# Nanobody substitutions against a DUF192 domain-containing protein

The target was a DUF192 domain-containing protein from the Bacteria candidate phyla.

Target sequence: MATALAFWGHTFIPATPAVDIGRVHIPVEIARDDASLQKGLSGRVSLDPEKGMLFVFPKPDIYPFWMPDMYFPIDIIWINSGYVVDITADVPNDFDPHNPKFYAPKTPVQYVLEVNAGFARTQNINIGDKAVLRI

Starting nanobody, numbered sequentially along the chain: QVQLVESGGGLVQAGDSLRLSCAASGLTVSTYNMGWFRQAPGREREFVASINPIDITKYGTDSVKGRFAISRDNAKNTMYLQMNSLKPEDTAVYYCAAGDIFSGVDDYKYWGQGTQVTVSS

Here is the predicted structure of the unmutated complex.
């Protein structure tokens, strides 16, 4: 079932937002405003095995990510200029608020894709892969 | 209630050093983007330096970079600005600011009241 959305006075039924990494098609939810960027996947019981969350920042930077209130482990796929530039695999959901751990890319990124842990390995996603954003 | 309180300003001579402090309550400096801004009379507020939770620092201009150093002490919940080789052009009110870790320079939510730094020739 497609959801109708209106953009700048237009009504259409868009394809679900997605990130294509090589031949892998990944439907995503978009985190773009301050509230959704801070919330991310926190509080969710699970994430569908094929889906992810794409964080969209206004400019490339080294954004520290952390795991408060996370119930499952993730892979973090760091994307800039149409390419996967870094991967932080198997990030555990063992957040300690008294000693928070942060995860960050080695170079600036504008887009960050969170998926279930092991997804990058299972789908053979690697640094240098082309990433096409359909958002 | 979030409070940011600056201290350590004053009147100094050109070439001197000062260390500004920003004591925070109601937030944890280790999980926020922390920044220093300054405003001289008749000028717009300008970015001086920032530090994020993973200790990545940024500086506003080349003249500040190399003379000023931002740091924090998580145990004291306090951020610092070490200012060396001060010049009359550094004269301003210095403000401590805090924003969520994904906030840009223009999105700092919390601000202190400022501390005056005056550098005489």
């Amino acid at each position: 079932m497609a959801t109708a959305l209106a953009f700048w006075g237009h009504t259409f039924i868009p394809a679900t937002p997605a990130v294509d990494i090589g031949r892998v098609h990944i439907p995503v939810e978009i985190a773009r405003d301050d509230a959704s960027l801070q919330k991310g996947l926190s509080g969710r019981v699970s994430l569908d095995p094929e889906k992810g969350m794409l964080f969209v920042f206004p400019k490339p930077d080294i954004y520290p990510f952390w795991m408060p209130d996370m119930y499952f482990p993730i892979d973090i796929i760091w994307i800039n200029s149409g390419y996967v530039v870094d991967i932080t695999a198997d990030v555990p959901n063992d957040f300690d608020p008294h000693n928070p751990k942060f995860y960050a890319p080695k170079t600036p990124v504008q887009y960050v894709l969170e998926v279930n842990a092991g997804f990058a390995r299972t789908q053979n996603i690697n640094i240098g892969d082309k990433a096409v954003l359909r958002i | 209630q979030v409070q940011l309180v600056e201290s350590g300003g004053g009147l100094v001579q050109a070439g001197d050093s000062l260390r500004l402090s920003c004591a925070a309550s109601g937030l944890t400096v280790s999980t926020y983007n922390m920044g220093w801004f300054r405003q001289a009379p008749g000028r717009e507020r300008e970015f001086v330096a920032s530090i994020n939770p993973i200790d990545i620092t940024k500086y506003g201009t080349d003249s500040v970079k190399g003379r000023f150093a931002i740091s924090r002490d998580n145990a004291k919940n306090t951020m610092y600005l070490q200012m060396n080789s001060l010049k009359p052009e550094d004269t301003a009110v210095y403000y401590c600011a805090a924003g969520d870790i994904f906030s840009g320079v223009d999105d700092y939510k919390y601000w202190g009241q400022g501390t005056q730094v005056t550098v005489s020739s």

All structures and binding effects described here were computed, with no experimental measurement behind them.

## Trial 1: aspartate 100 to asparagine

Changing the binder's aspartate 100 to asparagine, in CDR3, gave a variant predicted to bind tighter than the starting design. Both side chains rested against Gln38 in a target helix, so the contacts did not explain the gain. Asparagine keeps the size of aspartate without its negative charge, and a neutral amide may have been easier to bury there. This variant became the parent for the next trial.

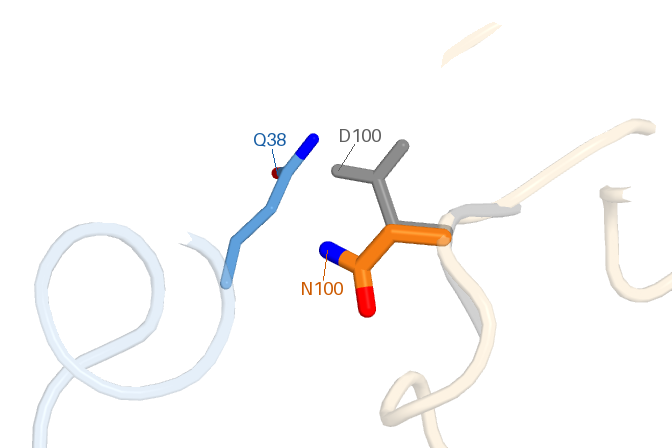
Aspartate 100 to asparagine beside target Gln38, with the old side chain in gray, the new one in orange and the target in blue. In every panel, a dashed line is a polar contact in that particular model; the discussion ignores those that don't recur across predictions.

## Trial 2: phenylalanine 102 to threonine

With phenylalanine 102 to threonine in CDR3, the binder was predicted to underperform the parent. The ring had nestled among target Leu37, Phe57, Tyr63 and Phe65, whereas threonine reached only Leu37. Binder Asn100 gained a hydrogen bond to target Gln38, but this apparently could not repay the loss of so much hydrophobic contact. Phenylalanine was kept.

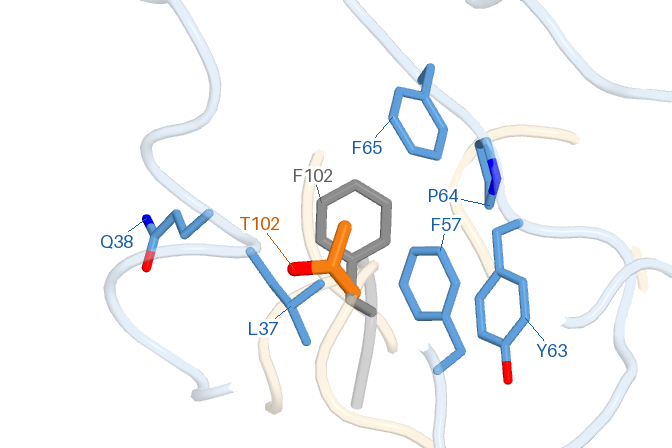
Phenylalanine 102 to threonine, with target Leu37, Gln38, Phe57, Tyr63, Pro64 and Phe65.

## Trial 3: isoleucine 54 to tyrosine

The form carrying isoleucine 54 to tyrosine, in CDR2, performed far worse than the parent in the predictions. Isoleucine had lain against the target's Pro64 and Phe102. The variant could not be placed reliably on the target, so its contacts were unknown. A long aromatic side chain may have been too bulky for this spot, and the substitution was dropped.

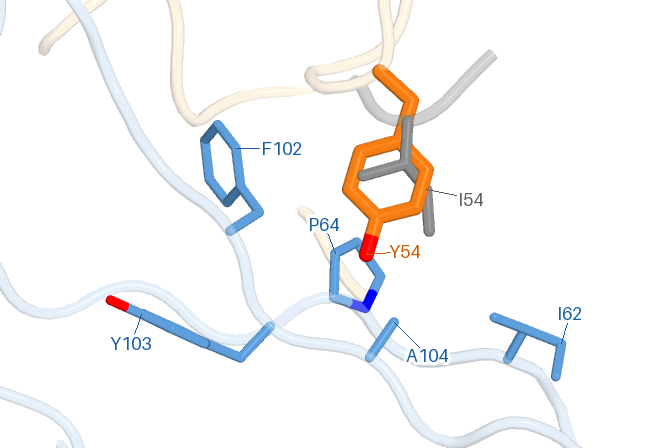
Isoleucine 54 to tyrosine, with target Ile62, Pro64, Phe102, Tyr103 and Ala104.

## Trial 4: isoleucine 54 to valine

Isoleucine 54 to valine, when placed in the parent, left predicted binding about where it was. Valine held on to target Pro64 and exchanged target Phe102 for Ala104. Nearby, binder Asn52 gained a hydrogen bond to the backbone of target Ile62 and binder Pro53 met target Pro64, while the binder's Phe102 lost touch with target Tyr63. These changes seemed to cancel, suggesting that either compact, branched hydrophobic residue could serve. The parent retained isoleucine.

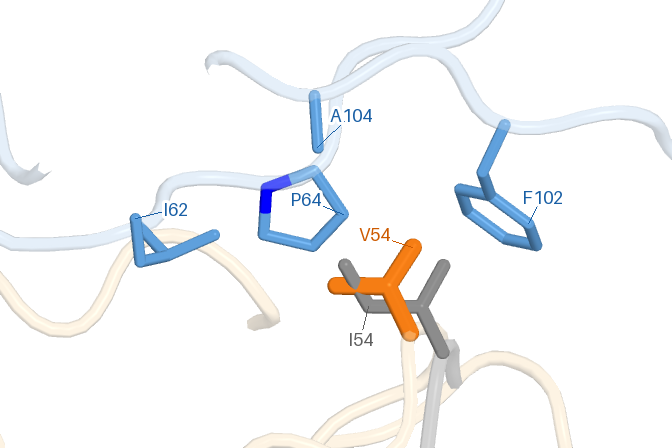
Isoleucine 54 to valine, with target Ile62, Pro64, Phe102 and Ala104.

## Trial 5: aspartate 107 to glycine

The predicted effect of aspartate 107 to glycine, in CDR3, was that binding got neither stronger nor weaker. The aspartate had sat close to the like-charged target Asp34, and glycine made no lasting contact with the target. Removing a repulsion can help, but this one may have been weak, or the flexibility of glycine may have offset the relief. Aspartate stayed.

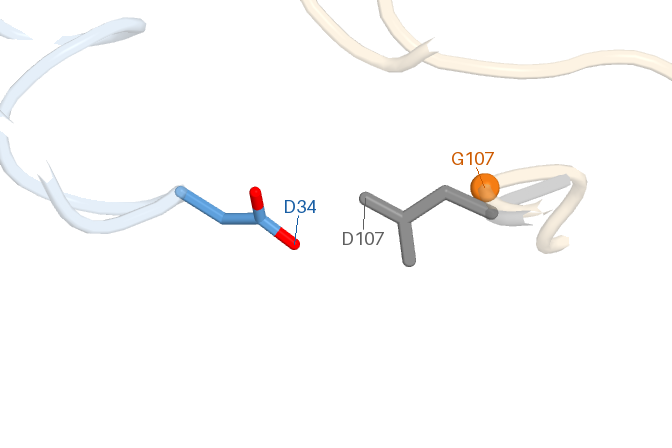
Aspartate 107 to glycine, with target Asp34.

## Trial 6: asparagine 52 to leucine

The asparagine 52 to leucine variant, altered in CDR2, was predicted to bind less avidly than the parent. Asparagine had only grazed target Ile62 and Pro64. Leucine pressed against Pro64, but binder Ile54 lost its own contact with that residue. The new hydrophobic contact thus seemed to displace a useful one, and the substitution was not kept.

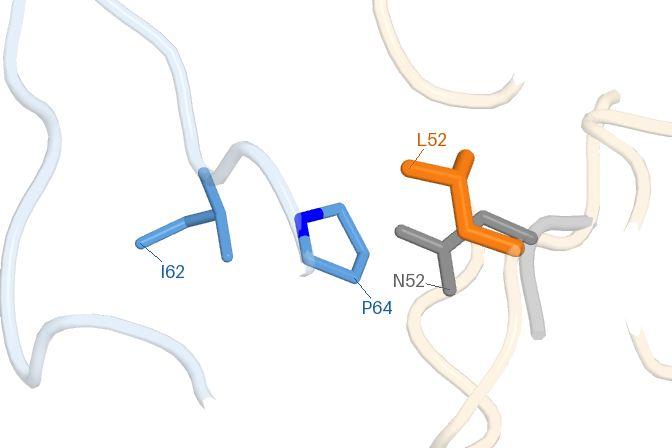
Asparagine 52 to leucine, with target Ile62 and Pro64.

## Trial 7: proline 53 to phenylalanine

Compared with the parent, the proline 53 to phenylalanine variant was predicted to bind far more weakly. This CDR2 proline had leaned on the target's Phe102, and no trustworthy binding arrangement emerged without it. Proline is compact and restrains the backbone, so phenylalanine may have crowded the interface or altered the loop's shape. Proline remained.

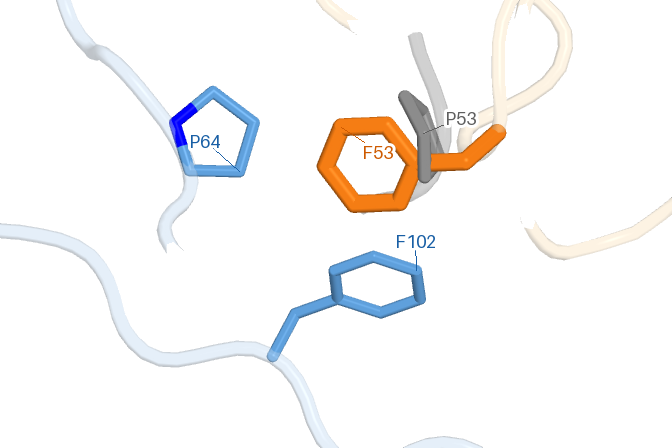
Proline 53 to phenylalanine, with target Pro64 and Phe102.

## Trial 8: isoleucine 101 to arginine

With isoleucine 101 to arginine in CDR3, the modelled binder appeared to outbind the parent. Isoleucine had made nonpolar contacts with the target's Pro64, Trp66 and Phe102. Arginine still lay against Trp66 and formed hydrogen bonds to target Gln38 and the backbone of Pro64. Its long side chain can cover an aromatic surface while its tip donates hydrogen bonds, a combination that probably suited this partly polar site. The variant, now carrying Asn100 and Arg101, became the parent.

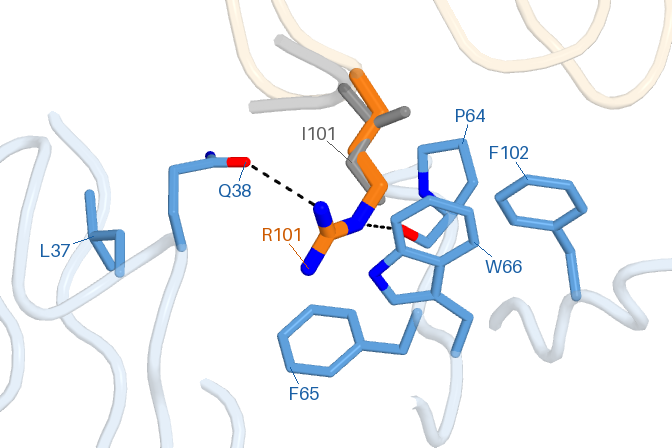
Isoleucine 101 to arginine, with target Leu37, Gln38, Pro64, Phe65, Trp66 and Phe102.

## Trial 9: threonine 31 to arginine

Against the target, the form with threonine 31 to arginine in CDR1 was computed to perform far worse than the parent. Threonine had tucked against the target's Trp66 and Phe102. Arginine instead made a salt bridge with target Asp69 and a backbone hydrogen bond to Gln38, and the whole binder shifted.

In the new position, binder Tyr32, Ile54 and Asn100 touched target Gln38, Pro100 and Asp34, respectively. However, binder Pro53, Ile54 and Ile56 lost their respective contacts with target Phe102, Pro64 and Ile62. The salt bridge apparently came at the expense of the CDR2 fit, and threonine was retained.

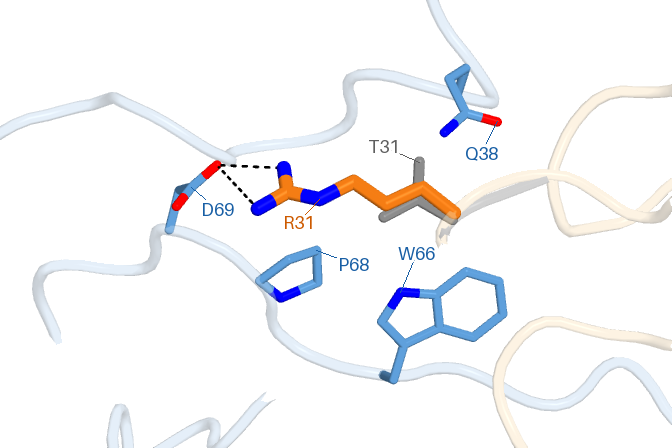
Threonine 31 to arginine, with the old binder laid onto the new pose, beside target Gln38, Trp66, Pro68 and Asp69.

## Trial 10: phenylalanine 102 to tyrosine

Introducing phenylalanine 102 to tyrosine into the parent shifted predicted binding sharply for the worse. In this parent, the ring touched target Leu37, Phe57, Tyr63, Pro64 and Phe65. Tyrosine added Gln38 but lost Pro64 and Phe65, and binder Arg101 lost its hydrogen bond to target Gln38. The extra hydroxyl probably fitted poorly in the hydrophobic pocket, moving the ring and disturbing its neighbor. The parent was unchanged.

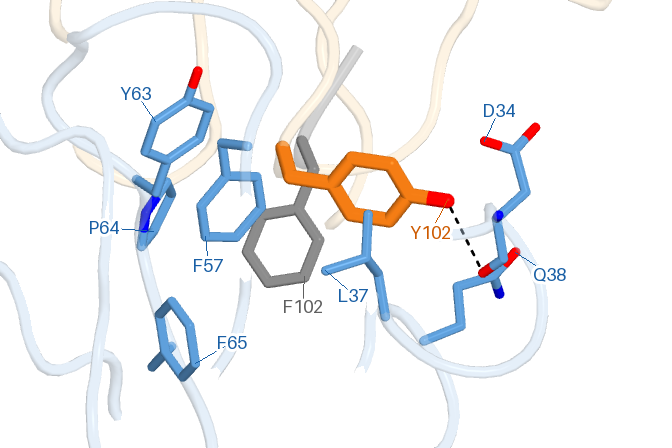
Phenylalanine 102 to tyrosine, with target Asp34, Leu37, Gln38, Phe57, Tyr63, Pro64 and Phe65.

## Trial 11: arginine 101 to aspartate

The expected effect of arginine 101 to aspartate was that binding got much weaker than the parent's. Arginine had hydrogen-bonded to target Gln38 and the Pro64 backbone while resting on Trp66. The aspartate variant had no dependable position on the target. A short, negative side chain cannot donate those bonds and offers little nonpolar surface, which plausibly accounted for the loss. Arginine stayed.

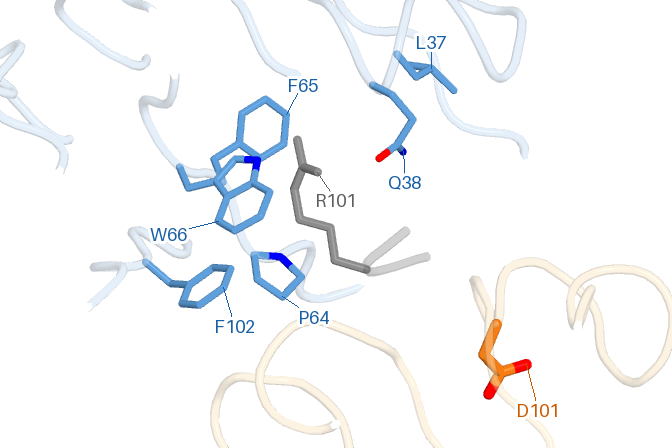
Arginine 101 to aspartate, with the variant laid onto the parent's pose, beside target Leu37, Gln38, Pro64, Phe65, Trp66 and Phe102.

## Trial 12: asparagine 100 to phenylalanine

The asparagine 100 to phenylalanine variant was predicted to bind the target less avidly than the parent. In the current parent, Asn100 both touched target Gln38 and hydrogen-bonded to it. Phenylalanine preserved only the touch, although binder Arg101 gained close contact with target Pro64. Gln38 seemed to prefer a polar partner, and the substitution was set aside.

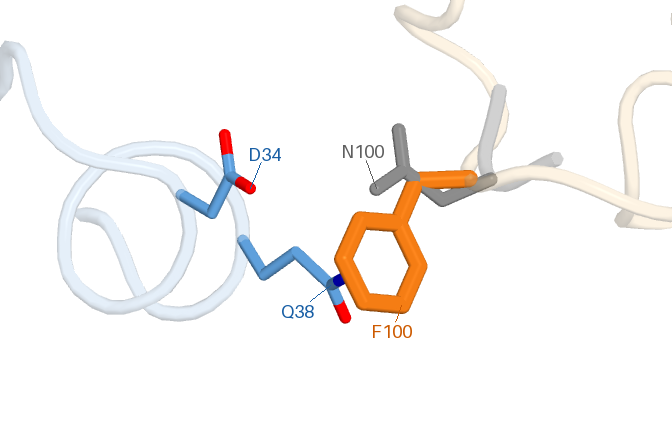
Asparagine 100 to phenylalanine, with target Asp34 and Gln38.

## Trial 13: arginine 101 to asparagine

Relative to the parent, the arginine 101 to asparagine variant bound far more weakly in the predictions. Asparagine merely brushed target Tyr63 and Pro64, losing the contact with Trp66 and the hydrogen bonds to Gln38 and the Pro64 backbone. Since this neutral residue also fared badly, negative charge was unlikely to be the whole problem with aspartate. Both were probably too short and polar to replace arginine, which was kept.

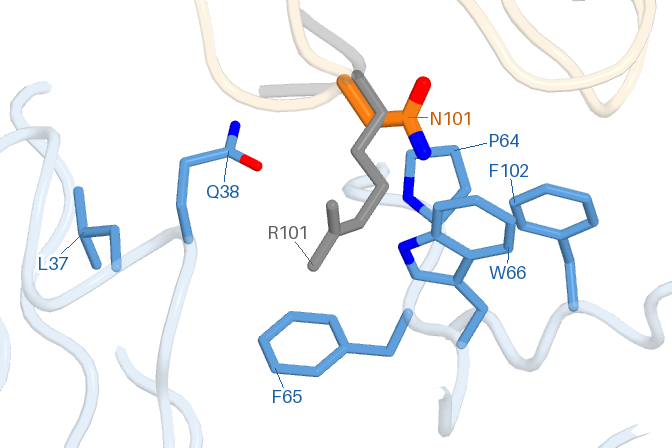
Arginine 101 to asparagine, with target Leu37, Gln38, Pro64, Phe65, Trp66 and Phe102.

## Trial 14: proline 53 to arginine

With proline 53 to arginine in place, the binder was predicted to fall far short of the parent. Proline had sat against the target's Phe102, whereas the variant yielded no credible complex to inspect. Large aromatic and large charged replacements had now given the same result, pointing to a need for proline's small size or rigid backbone. The parent kept proline.

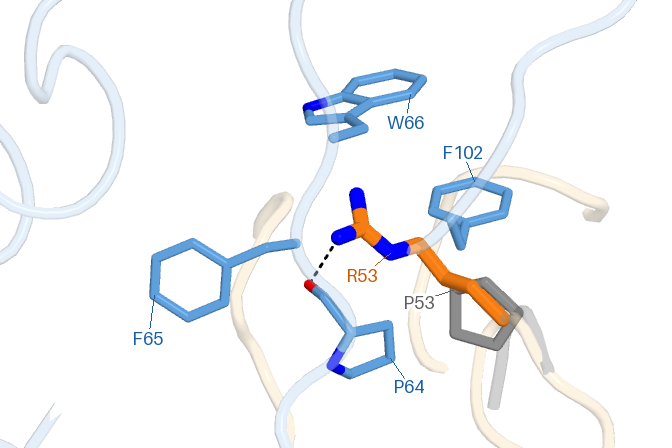
Proline 53 to arginine, with target Pro64, Phe65, Trp66 and Phe102.

## Trial 15: phenylalanine 102 to methionine

The phenylalanine 102 to methionine form was computed to perform far worse than the parent. Methionine still reached target Leu37, Phe57 and Phe65 but gave up Tyr63 and Pro64. Binder Arg101 settled against the target's Pro64 and Phe102 and, as in the tyrosine variant, lost its hydrogen bond to Gln38. Hydrophobicity alone seemed insufficient, perhaps because a flexible chain could not fill the pocket as a flat ring did. Phenylalanine remained.

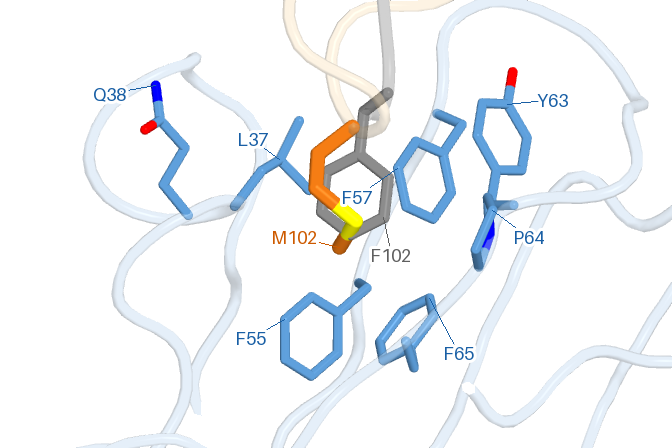
Phenylalanine 102 to methionine, with target Leu37, Gln38, Phe55, Phe57, Tyr63, Pro64 and Phe65.

## Trial 16: asparagine 100 to alanine

Asparagine 100 to alanine, when placed in the parent, greatly weakened predicted binding. Alanine still touched target Gln38 but could not make asparagine's hydrogen bond to it. Phenylalanine had lost the same bond at a smaller cost, so side-chain bulk may also have mattered. The substitution was not adopted.

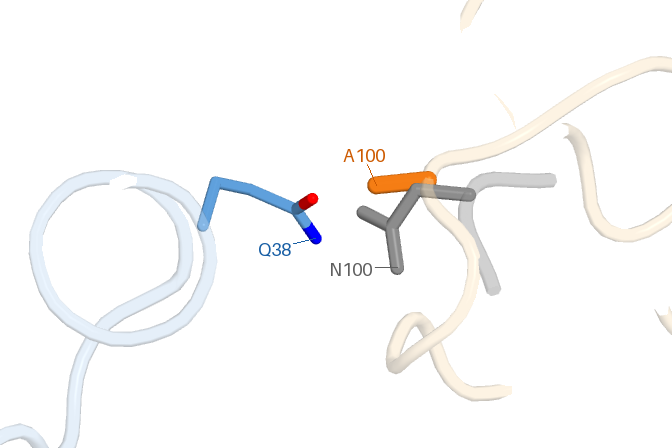
Asparagine 100 to alanine, with target Gln38.

## The final design

The best design came from trial 8 and combined aspartate 100 to asparagine with isoleucine 101 to arginine. It was predicted to bind far better than the starting nanobody, with moderate confidence in the modelled interface.

Final sequence: QVQLVESGGGLVQAGDSLRLSCAASGLTVSTYNMGWFRQAPGREREFVASINPIDITKYGTDSVKGRFAISRDNAKNTMYLQMNSLKPEDTAVYYCAAGNRFSGVDDYKYWGQGTQVTVSS

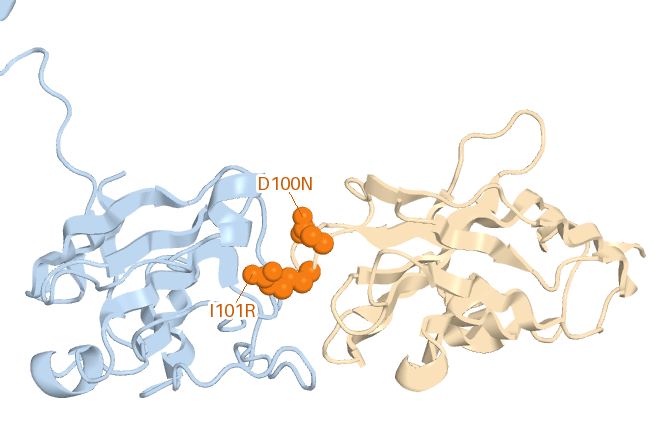
The whole final complex, with the target in pale blue, the binder in pale orange and the side chains that differ from the start as orange spheres.

## What this target wanted from a binder

In CDR3, the predictions favored a neutral amide at position 100 to pair with target Gln38, and arginine at 101 to link Gln38, the Pro64 backbone and Trp66. At 102 they favored phenylalanine, seated among target Leu37, Phe57, Tyr63, Pro64 and Phe65. Threonine, tyrosine and methionine all served that pocket less well.

In CDR1 and CDR2, they favored compact residues: Thr31 against target Trp66 and Phe102, Pro53 against target Phe102, and isoleucine or valine at 54 against target Pro64. Binder Ile56 touched target Ile62 and binder Lys58 formed a salt bridge with target Asp61, but neither position was varied.

The predictions argued against large side chains at binder positions 31, 53 and 54, leucine at 52, nonpolar residues at 100 and short polar ones at 101. A new salt bridge or hydrophobic contact brought no predicted benefit when it displaced contacts the binder already had.